# Mutating a nanobody against a DUF167 domain-containing protein

The target was a DUF167 domain-containing protein: MKKTIEVFVKTDQPEFRIEQKEGRTIIFLRAKPENDAANRELVNELRKIYKDVKLLRGFNSKRKTLLIDE

The starting nanobody, numbered sequentially along its chain: EVQLVESGGGVVQPGGSLRLSCVASRIIFSLKAMAWYRQTPGNQRDWLATISRWGNTLYADSVKGRFTVSRDNAKNTVYLQMNSLRPEDTALYYCRDFFTDYWGQGTLVTVSS

All structures and binding effects here were predicted by computation, and none was measured.

Trial 1. T50A in the binder's CDR2 and D97E in its CDR3 were tried together and predicted to enhance binding. A50 lay against target I49, as the threonine had, and binder F98 now reached I49 too. E97 kept the salt bridge to target K3 and stayed near the like-charged target E70. Glutamate's extra length may have suited that bridge, but this trial could not separate the two mutations. Both were carried forward.

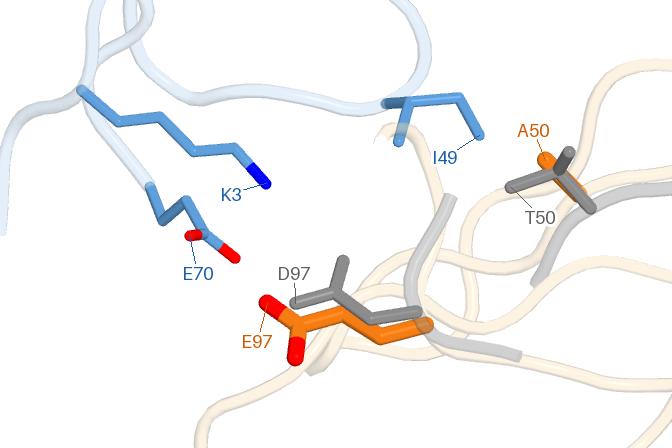
T50A and D97E with target K3, I49 and E70, showing old side chains in gray, new ones in orange and target residues in blue. Each close-up shows one of several predicted models, with close polar atoms joined by dashes; some don't hold up in repeat predictions, and the text doesn't count them.

Trial 2. Taken together, L58W in CDR2 and F99Q in CDR3 appeared to strongly disfavor predicted binding. Binder L58 had rested on target F16, E45 and I49, while F99 had nestled among target I5, T25, L46 and Y50. The variant could not be docked reliably. Either the bulky tryptophan or a polar amide in that largely hydrophobic pocket might have been responsible.

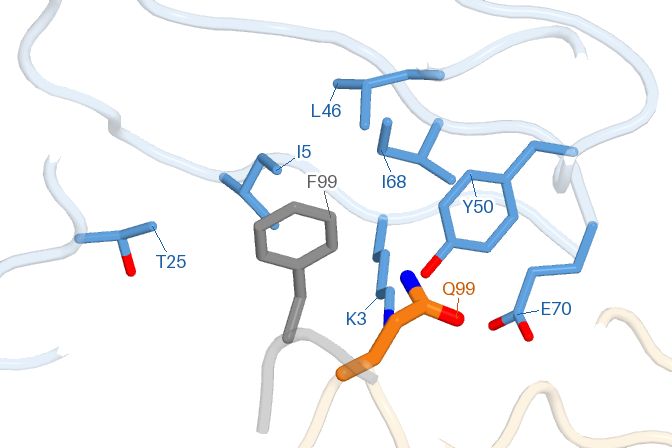
F99Q, overlaid on the earlier design's pose, with target I5, T25, L46 and Y50.

Trial 3. Computed against the best design so far, L58I came out about level for binding. The binder's isoleucine kept the contact with target I49 and traded F16 and E45 for K48. Either aliphatic shape seemed able to cover this part of the target's helix, and leucine stayed.

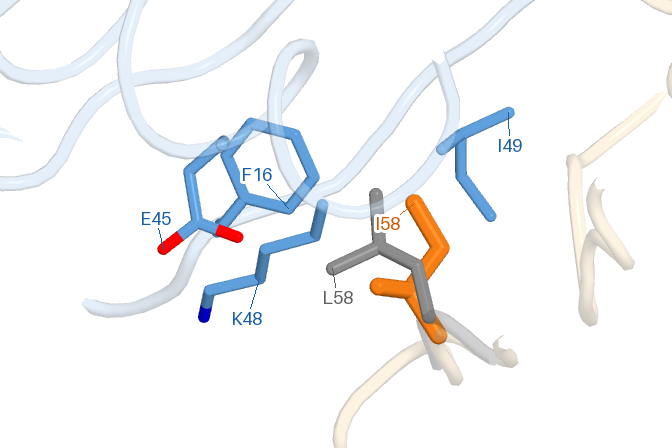
L58I with target F16, E45, K48 and I49.

Trial 4. With T57I in CDR2, predicted affinity was essentially neither gained nor lost. Threonine and isoleucine both only grazed target I49, so the added hydrophobicity probably had little surface to work on. The mutation was not kept.

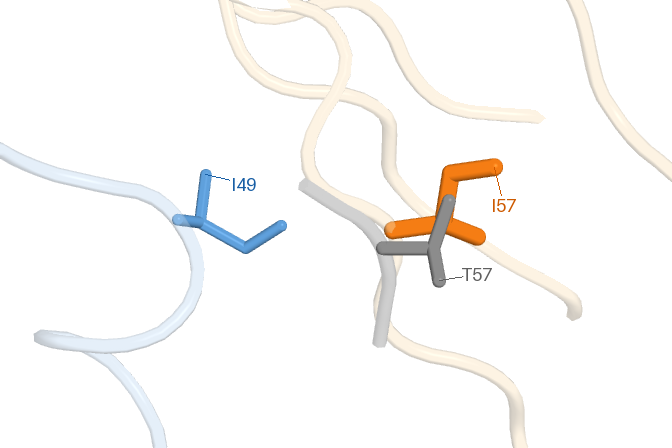
T57I with target I49.

Trial 5. The CDR1 pair K32I and A33K seemed to hurt modelled binding badly. Binder K32 had brushed target M1 and E70, whereas I32 found no lasting partner. A33 had sat against target Y50, and the longer K33 contacted I49 and Y50 and formed a salt bridge with E70.

Farther away, the binder's framework shifted its contacts: Y37 gained a hydrogen bond to target Q20, but R45 lost its backbone pairing with that residue and Q44 stopped packing against target E19. The pair may have nudged the whole nanobody out of position, at a cost the new salt bridge could not repay.

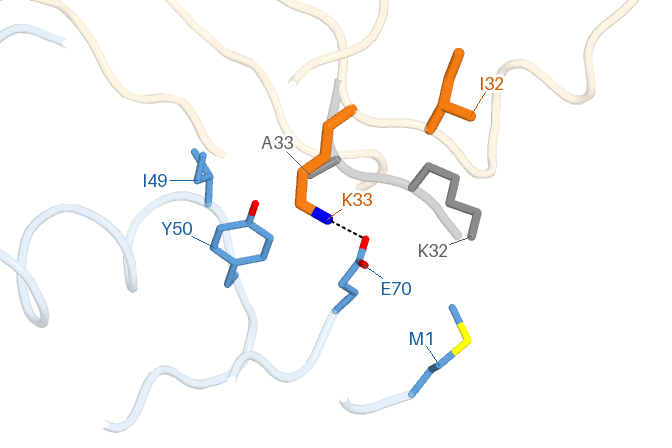
K32I and A33K with target M1, I49, Y50 and E70.

Trial 6. For S52I in CDR2, the predicted change in binding was a large decrease. The binder's small serine had fitted against target I49, and with isoleucine no dependable binding pose emerged. A hydrophobic neighbor might seem a natural match for I49, but there was probably too little room for a larger, branched side chain.

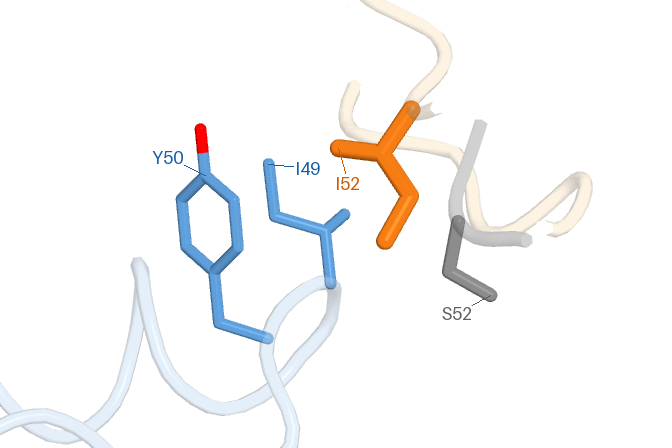
S52I with target I49 and Y50.

Trial 7. F98N in CDR3 came next, and the prediction was sharply reduced binding. The binder's phenyl ring had packed against target I18, I49 and Y50, while its backbone hydrogen-bonded to target K3. Asparagine offered only a hydrogen bond to Y50, apparently a poor exchange for a ring that bridged hydrophobic residues on a strand and a helix.

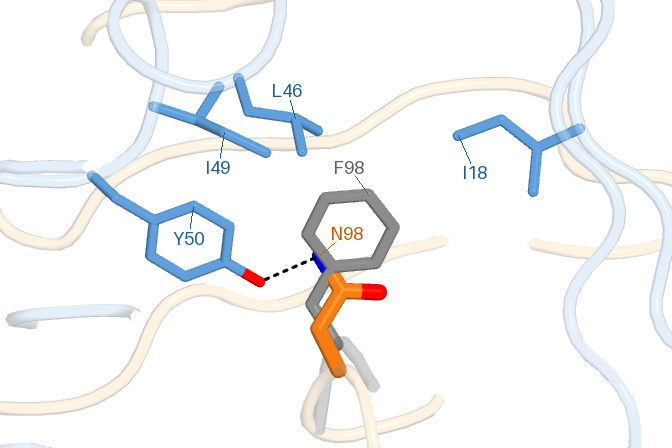
F98N with target I18, L46, I49 and Y50.

Trial 8. On its own, F99V appeared highly unfavorable for computed binding. Valine still touched target I5 and Y50 but no longer reached T25 or L46. Being hydrophobic was evidently not enough here, and the pocket seemed to need a side chain large enough to span it.

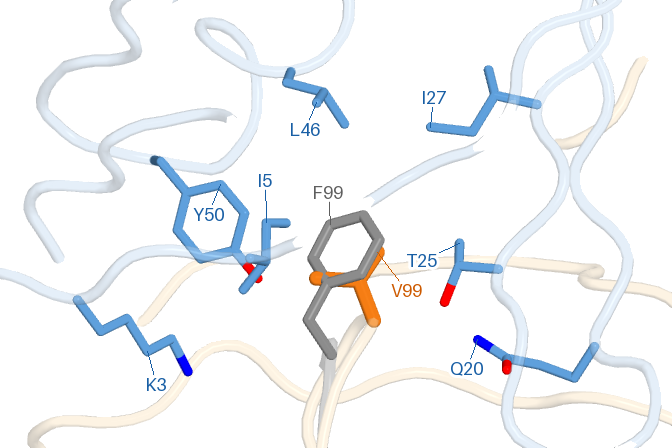
F99V with target I5, T25, L46 and Y50.

Trial 9. Compared with the best design so far, K32N plus F99D was computed to be strongly negative for binding. Binder K32 had made only glancing contact with target M1 and E70, while F99 had filled its pocket. No credible pose was found for the variant. Burying a charged aspartate beside target I5 and L46 would be costly, though K32N may also have contributed.

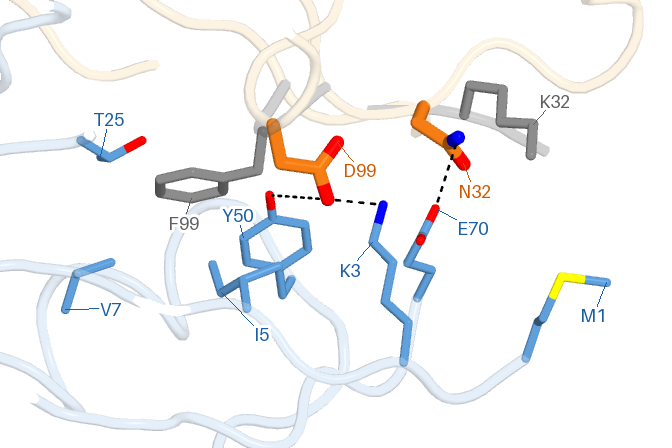
K32N and F99D with target M1, I5, T25, Y50 and E70.

Trial 10. As a result of E97N, much of the predicted affinity was lost. The salt bridge to target K3 disappeared, and asparagine made no persistent contact in its place. Binder F99 also slipped off target L46, although K32 settled against target M1. The acid at 97 seemed worth having despite its closeness to target E70, perhaps because it helped seat CDR3.

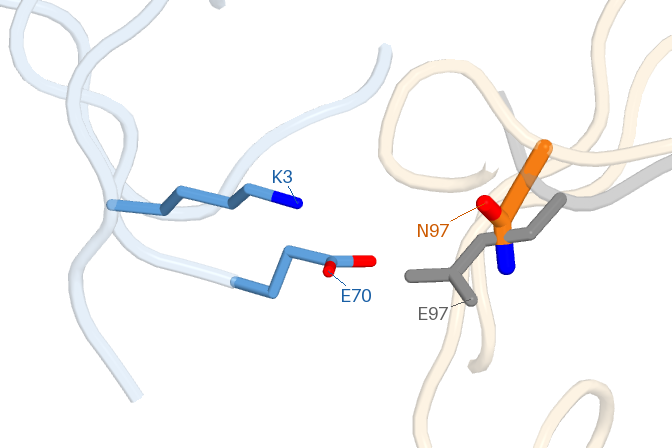
E97N with target K3 and E70.

Trial 11. R53K in CDR2 seemed to help modelled binding. The binder's arginine had only skimmed target E70, whereas lysine hydrogen-bonded to that residue's backbone. The positive charge was unchanged, so the gain may have come from the slimmer side chain fitting more neatly. K53 joined A50 and E97 in the best design so far.

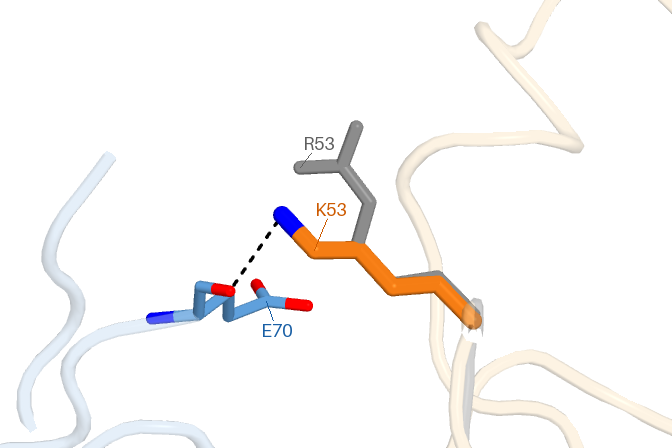
R53K with target E70.

Trial 12. For R96N in CDR3, the computed change in binding was an increase. Arginine had made marginal contact with target Q20, and asparagine had no consistent target partner. Elsewhere, binder K32 gained a salt bridge with target E70, while F99 lost a backbone hydrogen bond to target K3. These contacts did not clearly explain the gain, which may have reflected an adjustment of the loop. N96 was carried forward.

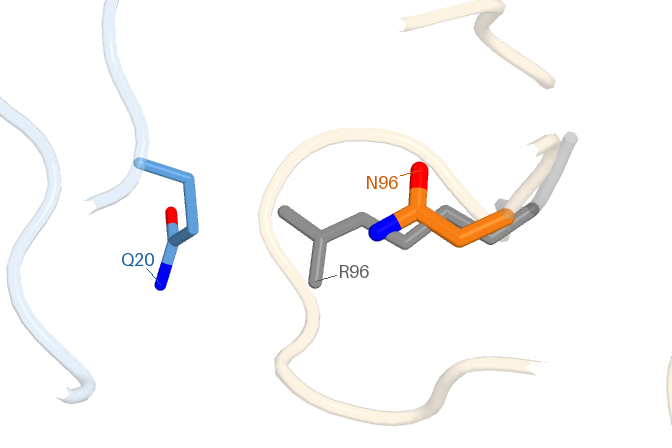
R96N with target Q20.

Trial 13. S52D was tried and predicted to reduce binding. Aspartate still lay against target I49, and binder L58 picked up target K48, but Q44 lost its hydrogen bond to target E19. The setback was milder than with isoleucine, yet it again suggested a snug site, with a charge beside hydrophobic I49 as a possible added cost. Serine stayed.

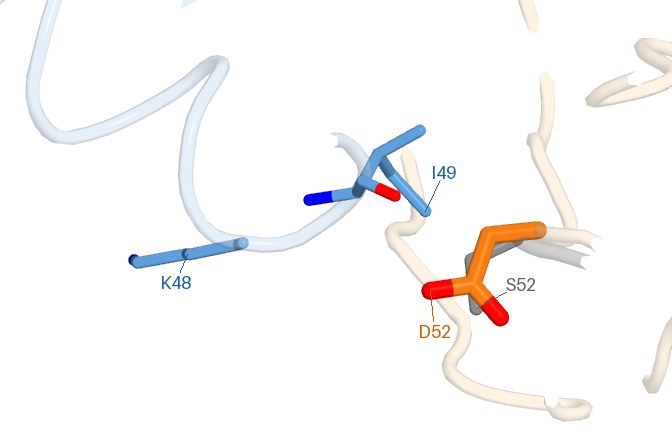
S52D with target K48 and I49.

Trial 14. Taken alone, the reversion A50T appeared roughly neutral for predicted binding. Both residues contacted target I49, although with threonine, binder F98 lost its own contact with I49 and Q44 lost its hydrogen bond to target E19. This suggested that D97E had supplied most of the gain in trial 1, though the surrounding design had changed since then. Alanine was retained.

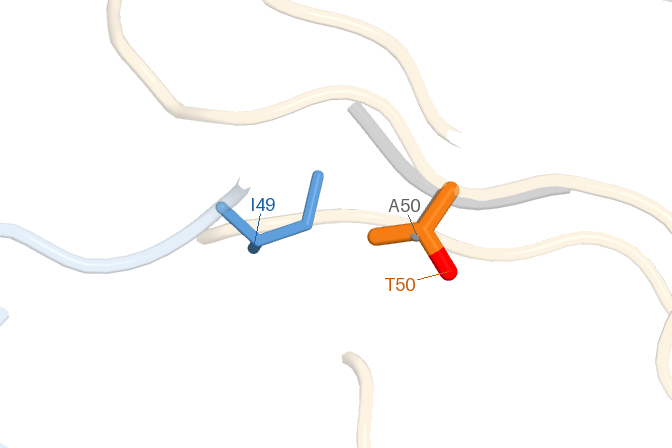
A50T with target I49.

Trial 15. Set against the best design so far, S52N with F99Y was computed to bind far more weakly. Binder N52 stayed against target I49 and added a hydrogen bond to its backbone. Y99 kept target I5 and Y50 but gave up T25, I27 and L46, and binder A33 came away from Y50. The tyrosine hydroxyl may have kept the ring from seating fully, but position 52 had also been sensitive to larger residues, so neither mutation could be singled out.

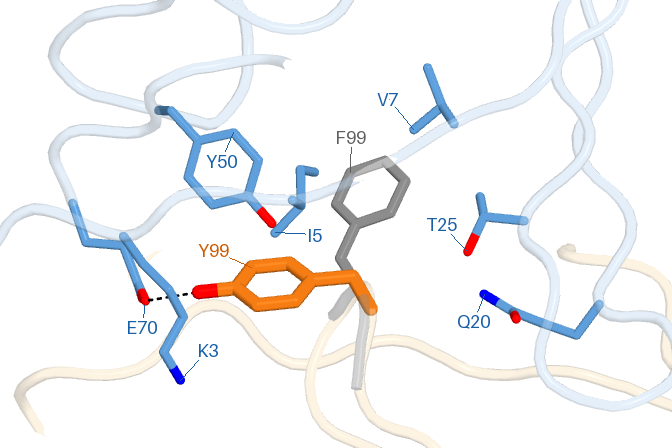
F99Y with target I5, T25 and Y50.

Trial 16. With F99N, predicted affinity fell steeply. Asparagine touched target I5 and hydrogen-bonded to T25, but left I27, L46 and Y50 behind. The salt bridges from binder K32 to target E70 and from E97 to target K3 also broke, and A33 lost target Y50. The phenylalanine seemed to have been anchoring its neighbors' contacts as well as its own.

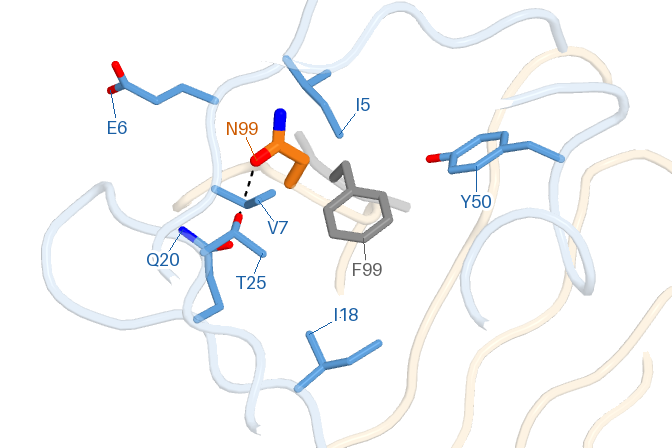
F99N with target I5, T25 and Y50.

Trial 17. F99R seemed to do severe harm to modelled binding. Where phenylalanine had fitted among target I5, T25, I27, L46 and Y50, arginine left the complex without a trustworthy pose. It had ample length, but its charged tip was probably ill-suited to this oily pocket.

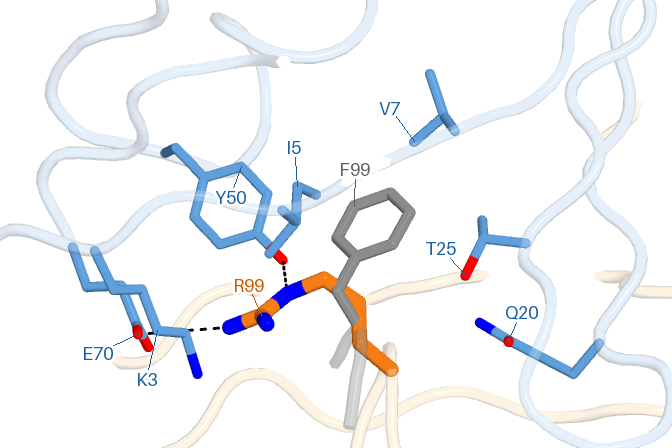
F99R with target I5, T25 and Y50.

The best design overall came from trial 12 and carried T50A, R53K, R96N and D97E. It was predicted to bind far better than the starting nanobody, with a confidently modelled interface.

Its sequence was: EVQLVESGGGVVQPGGSLRLSCVASRIIFSLKAMAWYRQTPGNQRDWLAAISKWGNTLYADSVKGRFTVSRDNAKNTVYLQMNSLRPEDTALYYCNEFFTDYWGQGTLVTVSS

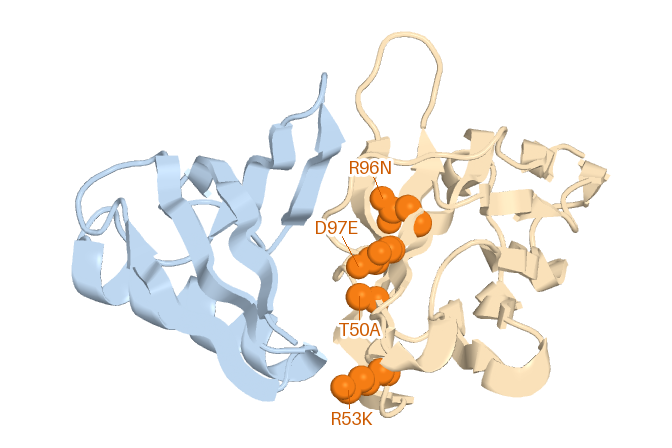
The final complex, with the target in pale blue, the binder in pale orange and the side chains that differ from the start as orange spheres.

Above all, the predictions favored large, nonpolar rings at binder positions 98 and 99. F99 filled the pocket formed by target I5, T25, I27, L46 and Y50, while F98 covered target I18, I49 and Y50. Beside them, the models preferred an acid at 97 to pair with target K3, probably glutamate. They also favored lysine over arginine at 53, against the backbone of target E70, and asparagine over arginine at 96.

Around target I49, small serine was preferred at binder position 52, while alanine or threonine served at 50, threonine or isoleucine at 57, and leucine or isoleucine at 58. Binder K32 paired with target E70 and A33 sat against Y50, though neither was mutated alone. The framework completed the modelled interface, with R45 and W47 pairing backbone to backbone with target Q20 and I18, and D61 forming a salt bridge with target R30. Those positions went untested.

The predictions argued against shrinking either phenylalanine or making it polar, placing a charge at 99, neutralizing 97, or crowding 52. Wherever a new hydrogen bond came at the expense of the hydrophobic packing at 98 or 99, the models favored keeping the packing.